The target is a response regulator transcription factor from Actinomycetes, possibly a single domain of it.

Target sequence: ATPAGNRARELARLAGQRSPGSTTGGQVELTAREREVARLAAQGLRTRDIAGRLRVSPRTVDTHLAHIYGKLGVSSRVELVRLLSVAP

Starting nanobody, numbered sequentially along the chain: EVQLVESGGGLVQPGGSLRLSCAASGRTFSNSFMAWFRQAPGQEREFVAGIILSVGYPLYADSVRGRFTNSRDNSKNTLYLQMNSLRAEDTAVYYCAALKPDPGVDRSRPENYDYWGQGTLVTVSS

Predicted structure:
Amino acid sequence: ATPAGNRARELARLAGQRSPGSTTGGQVELTAREREVARLAAQGLRTRDIAGRLRVSPRTVDTHLAHIYGKLGVSSRVELVRLLSVAP
Amino acid sequence: EVQLVESGGGLVQPGGSLRLSCAASGRTFSNSFMAWFRQAPGQEREFVAGIILSVGYPLYADSVRGRFTNSRDNSKNTLYLQMNSLRAEDTAVYYCAALKPDPGVDRSRPENYDYWGQGTLVTVSS
Repeated sequence: ATPAGNRARELARLAGQRSPGSTTGGQVELTAREREVARLAAQGLRTRDIAGRLRVSPRTVDTHLAHIYGKLGVSSRVELVRLLSVAP
Repeated sequence: EVQLVESGGGLVQPGGSLRLSCAASGRTFSNSFMAWFRQAPGQEREFVAGIILSVGYPLYADSVRGRFTNSRDNSKNTLYLQMNSLRAEDTAVYYCAALKPDPGVDRSRPENYDYWGQGTLVTVSS
């Protein structure tokens, strides 16, 4: 078991389970806030630093990250950073 | 099958602006990465900018960051490249390209792209 390493996967799993199973045909874009959180995470900022930058709680950042992971189909911050890069 | 058609190229003075369009048709863009490449005479195609279509997240080559803005039209399968502060070295044929999402693929390499447009010429000259 890797309890410390599983948070991103658990957040992504929960977000995936709660993602709209919408059949509308529209794309599920990141919100402006989610895009900002994703950009900061891709720059290497930790959750606490992102929270401080955006003047929100770390729990709020985690909620944004869970939605981001679900929308992007990734399960870890490493995968997020790789996905948001031009080259791996 | 995806078809890509670029437009909006032309002649512009240094410091000027130009907006390119890439109209996409065919099956599904919700799972695709779309990109602009450019090719100057005698050079390889180089990555300029792209967008992860499922979430609207843009990516840029360092050489254009801050000057070019990649975006898309709501509900339309159209990708735009707004080019500001143009320089002589931006002169090239600009190509729109698309590939399926794969987080392990190098998006800067043209050989990894499945679909290409015909290109639109941008000339920056005094």

All structures and binding outcomes here are computed predictions, not measurements.

Problem: What happens when the binder's Tyr57, in CDR2, is changed to Pro?

Solution: The design is predicted to bind worse than the starting nanobody, which remains the baseline. Tyr57 rests against the target's Leu84, whereas the variant cannot be placed reliably. Proline removes the aromatic ring and constrains the backbone, and either could matter.

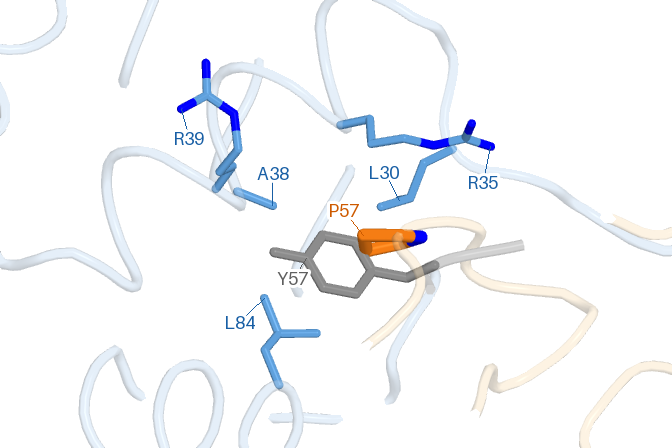
Tyr57 to Pro near target Leu30, Ala38 and Leu84, with the old side chain gray, the new one orange and target residues blue. The close-ups each come from a single predicted structure, whose polar contacts are dashed; the discussion ignores those that don't recur across predictions.

Problem: How does Ile52 to Arg, also in CDR2, fare?

Solution: Computed binding goes down. Ile52 lies against the target's Leu83, and with arginine the binding arrangement becomes uncertain. A charged group probably suits this nonpolar contact poorly.

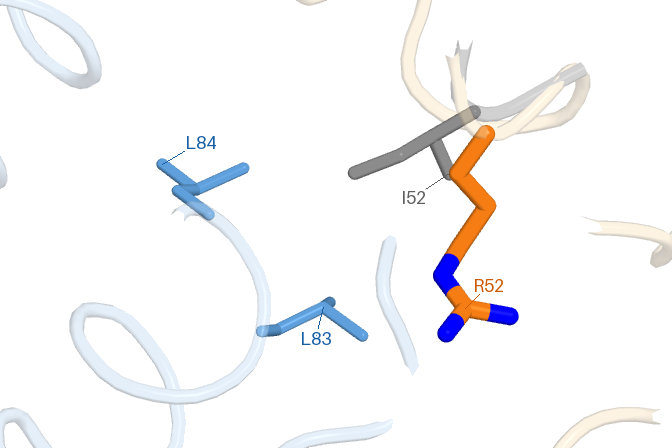
Ile52 to Arg beside target Leu83 and Leu84.

Problem: What does Arg107 to Met do in CDR3?

Solution: It brings a predicted loss. Arg107 hydrogen-bonds to the backbone of the target's Leu83 and Ser85, and meets Val86 through both packing and a backbone-to-backbone hydrogen bond. The variant has no dependable placement, plausibly because methionine's side chain cannot donate hydrogen bonds.

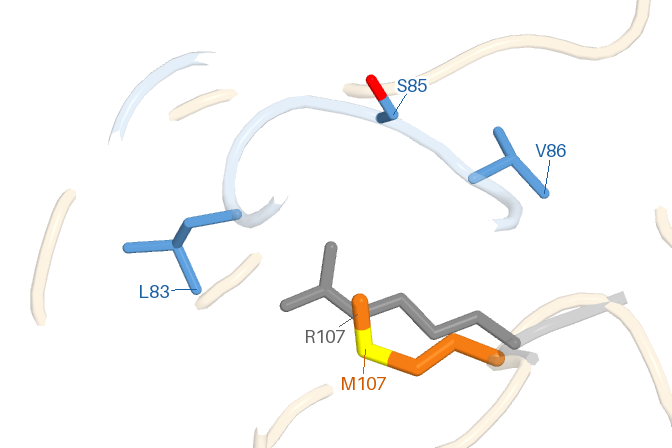
Arg107 to Met with target Leu83, Ser85 and Val86.

Problem: What follows from Leu59 to Met in CDR2?

Solution: The design scores about level with the baseline and is not kept. Leu59 sits against the target's Leu84 and Val86. Methionine is similarly hydrophobic, but the modelled complex is too uncertain to show whether it preserves those contacts.

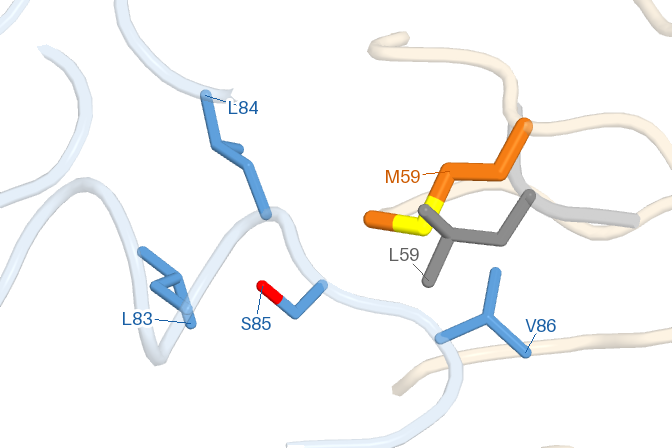
Leu59 to Met near target Leu84 and Val86.

Problem: How does the binder respond to Ser108 to Leu in CDR3?

Solution: It scores below the baseline. Ser108 only grazes the target's Val86, and the leucine variant yields no trustworthy arrangement. So faint a contact does little to explain the loss.

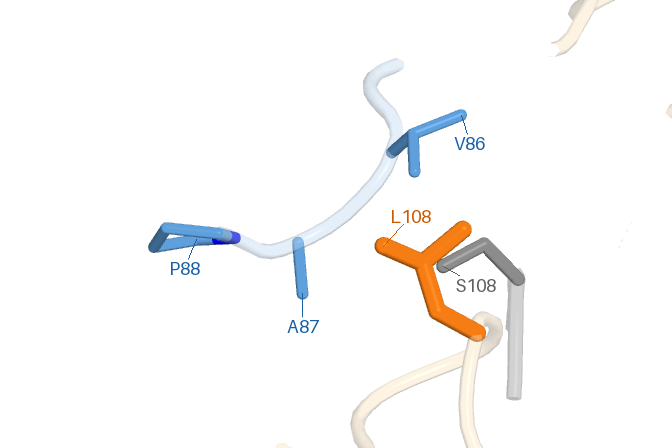
Ser108 to Leu near target Val86, Ala87 and Pro88.

Problem: What if Ser54 to Asn in CDR2 is combined with Arg107 to Ile in CDR3?

Solution: The pair comes out behind in the prediction. Ser54 brushes the target's Gln27, Val28 and Glu29, while Arg107 bonds to the backbone around Ser85. The variant's position is unresolved. Isoleucine, like methionine, lacks a side-chain hydrogen-bond donor, but either replacement could be responsible.

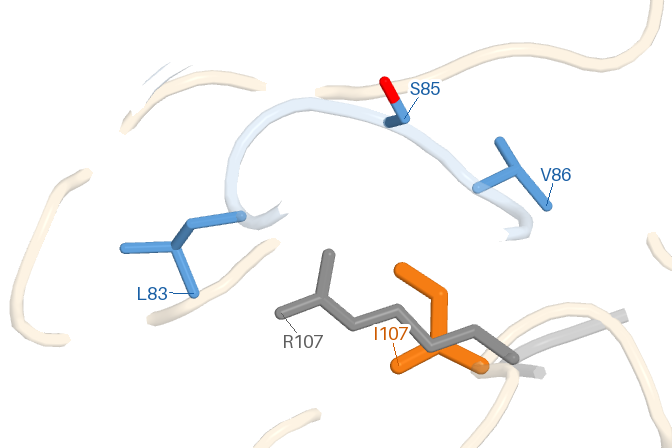
Arg107 to Ile with target Leu83, Ser85 and Val86.

Problem: What is the joint effect of Pro101 to Tyr and Pro103 to Ala in CDR3?

Solution: This is a predicted gain, and the design becomes the baseline. Pro101 has no stable contact, and Pro103 skims the target's Arg82, Leu83 and Pro88. Their replacements only brush its Arg9 and Ala12, respectively. The binder shifts, however, bringing its Tyr57 against the target's Leu30 and Ala38. Removing two prolines may let the loop settle differently, though neither replacement can be credited alone.

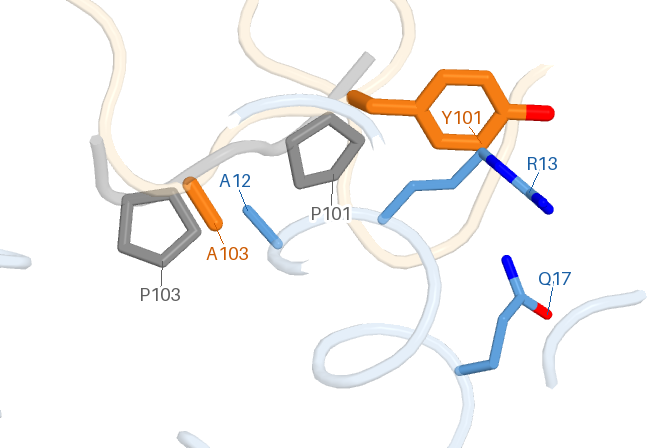
Pro101 to Tyr and Pro103 to Ala with target Ala12, Arg13 and Gln17.

Problem: What happens if the new Tyr101 is changed to Asp?

Solution: Computed binding is essentially unchanged, so tyrosine stays. Its glancing contact with the target's Arg9 disappears, and aspartate finds no consistent partner. The ring seems to contribute little in this arrangement.

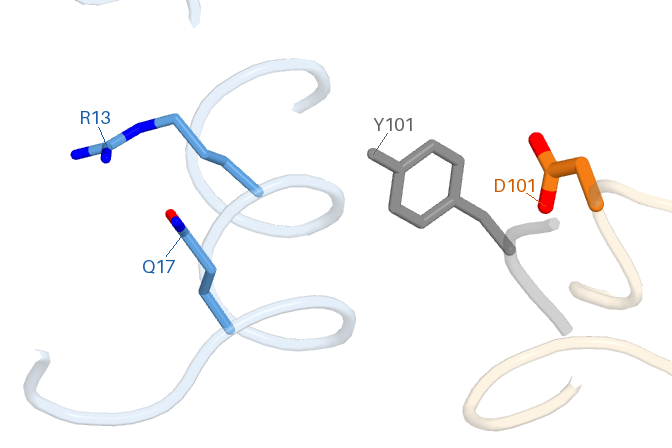
Tyr101 to Asp with target Arg13 and Gln17.

Problem: How does Val55 to Trp in CDR2 compare with the baseline?

Solution: It is predicted to bind better and is carried forward. Valine contacts the target's Leu30, Lys71 and Leu72. Tryptophan spreads across Leu30, Arg35, Ala38, Leu72, Leu80 and Leu84, suggesting that its broad ring fills a largely hydrophobic patch more fully.

As the binder moves, the backbone hydrogen bond to target Leu30 passes from position 55 to Ser54. The binder's Ile52 and Asp106 pick up the target's Leu83 and Pro88, respectively, while Tyr57 releases Leu30 and Ala38.

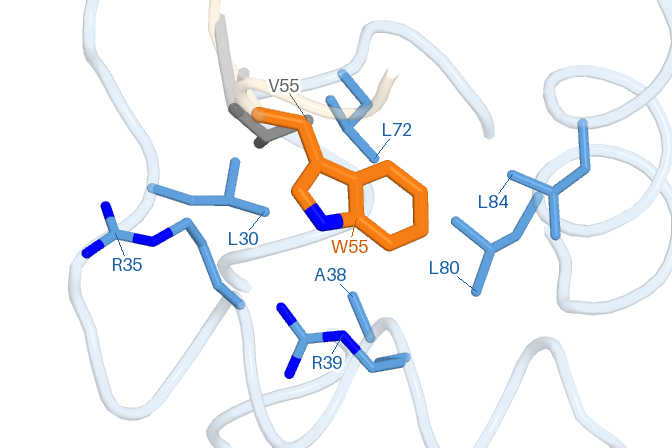
Val55 to Trp among target Leu30, Arg35, Ala38, Leu72, Leu80 and Leu84.

Problem: What does the nearby replacement Tyr57 to Trp do?

Solution: The design scores far below the baseline. Trp57 keeps the contact with target Leu84 and adds Arg35, Ala38 and Arg39, and the binder's Trp55 gains a backbone hydrogen bond to Arg35. But the binder shifts, separating its Ile52 from Leu83 and its Trp55 from Leu80, and breaking Ser54's bond to Leu30. The two tryptophans may compete for one patch.

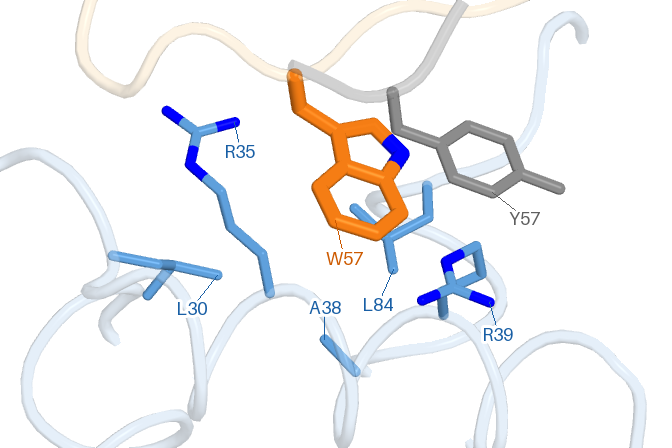
Tyr57 to Trp with target Arg35, Ala38, Arg39 and Leu84.

Problem: What comes of Ser54 to Glu in CDR2?

Solution: A large predicted loss follows. Ser54 pairs its backbone with that of the target's Leu30, while the glutamate variant has no reliable placement. Added bulk, or repulsion from the target's nearby Glu29, may disturb this close approach.

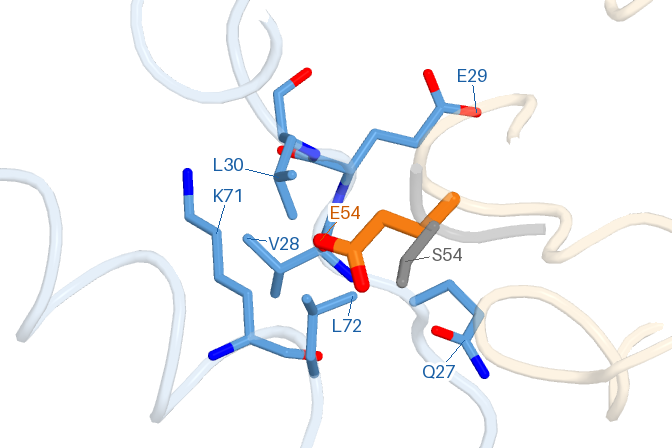
Ser54 to Glu near target Glu29, Leu30 and Lys71.

Problem: And what of Ser54 to Asp, a shorter acid?

Solution: Computed binding again drops sharply, and the binder's position is too uncertain to confirm the bond to target Leu30. Shortening the acid does not help. Alongside the earlier design containing Asn54, this suggests a preference for a small, neutral residue.

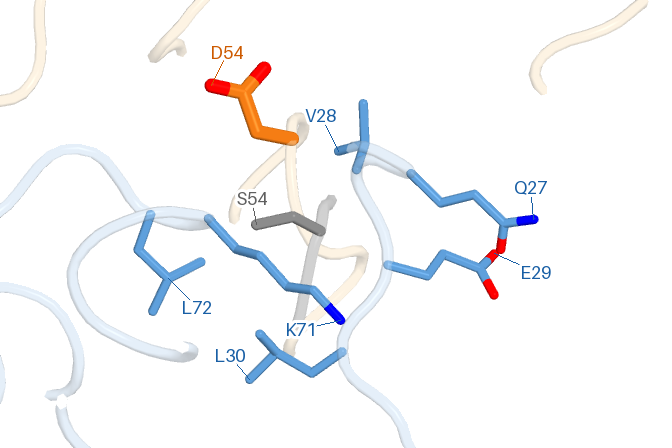
Ser54 to Asp near target Glu29, Leu30 and Lys71.

Problem: What is the effect of Asn31 to Gly in CDR1?

Solution: The design falls far behind in the prediction. Asn31 barely reaches the target's Gln27, and glycine has no lasting contact. The binder shifts, with Trp55 losing target Leu80 and Asp106 losing target Pro88. Position 31's own contacts do not explain this, though glycine may loosen the loop.

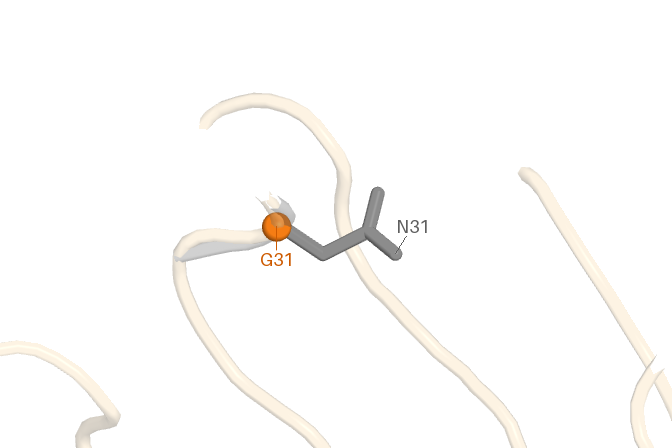
Asn31 to Gly, with no target residue close enough to be drawn.

Problem: How does Arg107 to Lys in CDR3 turn out?

Solution: Computed binding goes up, making this the baseline. Lysine keeps arginine's hydrogen bonds to the backbone of target Leu83, Ser85 and Val86, and its packing against Leu83 and Val86. Unlike methionine or isoleucine, it remains a positively charged donor.

The gain may come from the accompanying shift. The binder's Trp55 reaches target Arg39, and Tyr101 now lies against target Leu72 and hydrogen-bonds to its backbone, although Asp106 leaves target Pro88.

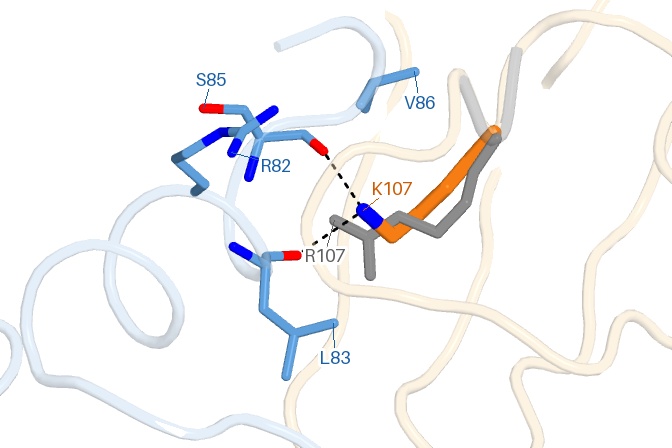
Arg107 to Lys with target Arg82, Leu83, Ser85 and Val86.

Problem: What happens with Gly104 to Phe in CDR3?

Solution: The design is predicted to bind much worse. Glycine skims the target's Arg82 and Pro88, whereas phenylalanine presses against Glu79 and Arg82. The binder's Ala103 gains target Leu83, but Lys107 stops packing there, and Ser54 and Tyr101 lose hydrogen bonds to the backbone of target Lys71 and Leu72. The ring probably pushes the binder out of position.

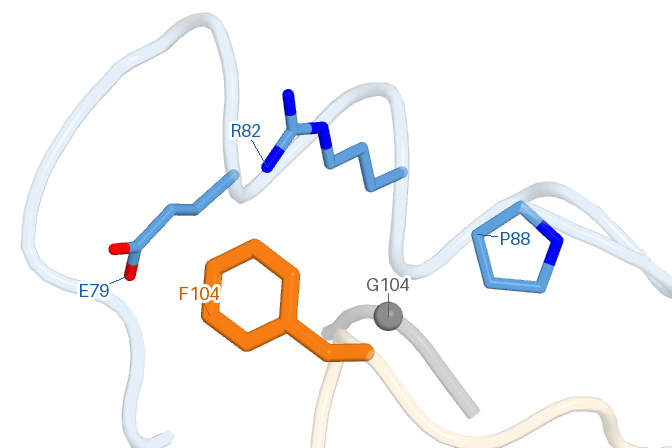
Gly104 to Phe with target Glu79, Arg82 and Pro88.

Problem: How do Thr28 to Arg in CDR1 and Asp106 to Leu in CDR3 fare together?

Solution: They score well below the baseline. Position 28 has no regular contact in either form. Asp106 rests on the target's Ala87, while Leu106 bonds to that residue's backbone and lies against Val86. Meanwhile, the binder's Lys107 loses its packing on Leu83 and Val86 and its backbone bond to Val86. That disruption may explain the loss, but the replacements' effects cannot be separated.

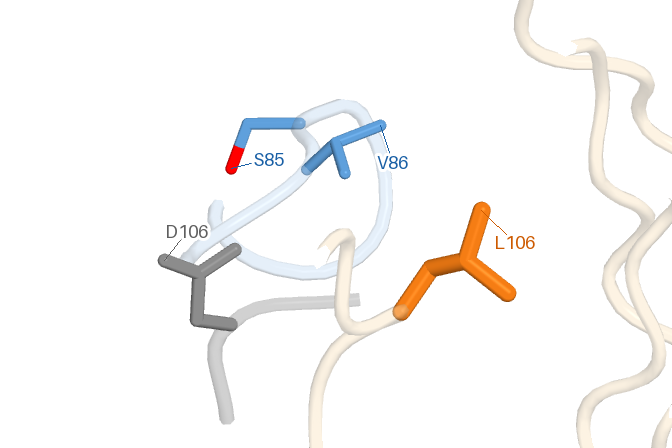
Asp106 to Leu near target Ser85 and Val86.

Problem: What results from Trp55 to Lys in CDR2 with Tyr101 to Gly in CDR3?

Solution: The predicted loss is large. Trp55 covers the patch around target Leu30 and Ala38, and Tyr101 engages target Leu72 and Leu83. Without both rings, no credible arrangement emerges. Lysine may also be repelled by the target's Arg35 and Arg39, though neither replacement is tested alone.

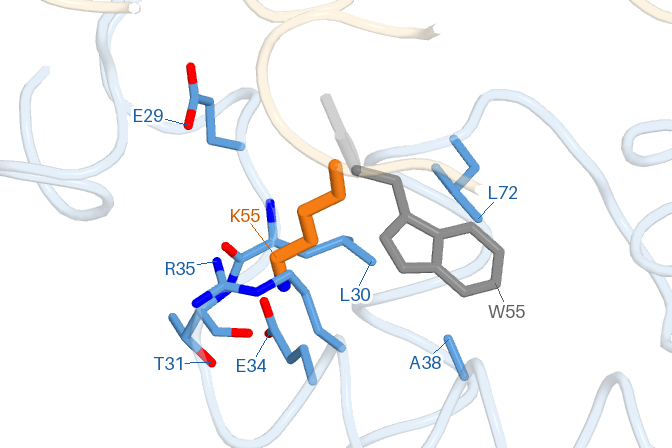
Trp55 to Lys near target Leu30, Arg35, Ala38 and Leu72.

The best design carries Val55 to Trp, Pro101 to Tyr, Pro103 to Ala and Arg107 to Lys. It is predicted to bind far better than the starting nanobody, with a confidently modelled interface.

Its sequence is: EVQLVESGGGLVQPGGSLRLSCAASGRTFSNSFMAWFRQAPGQEREFVAGIILSWGYPLYADSVRGRFTNSRDNSKNTLYLQMNSLRAEDTAVYYCAALKYDAGVDKSRPENYDYWGQGTLVTVSS

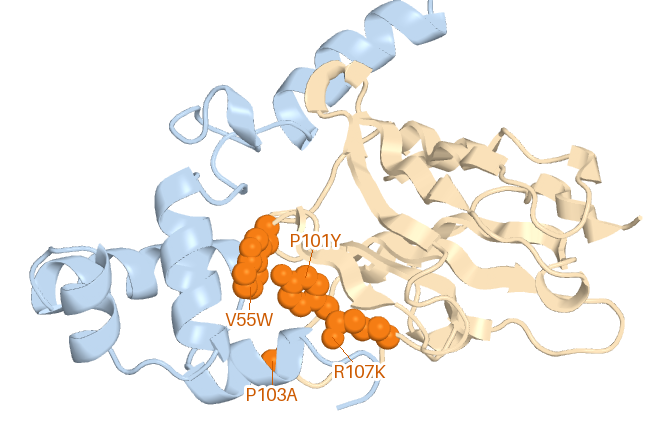
The final complex, with the target pale blue, the binder pale orange and side chains that differ from the start as orange spheres.

The predictions favor a large aromatic residue at binder position 55, covering the target's Leu30, Arg35, Ala38, Arg39, Leu72 and Leu84. Beside it, they favor small, neutral Ser54, bonded to the backbone of target Leu30 and Lys71. The binder's Phe47, Ile52, Tyr57 and Leu59 provide nonpolar cover for the target's Leu83, Leu84 and Val86, while its framework Arg72 forms a salt bridge with target Glu29.

In CDR3, the models prefer a long, positively charged donor at 107, ideally lysine, to hold the backbone where the target's last helix runs into its tail. Tyr101 and Ala103, introduced together, end up against target Leu72 and Glu79, respectively.

The predictions argue against acids at binder position 54, arginine at 52, proline or a second tryptophan at 57, glycine at 31, leucine at 108 and purely hydrophobic side chains at 107. They also disfavor a bulky ring at 104, where new contacts come at the expense of established hydrogen bonds.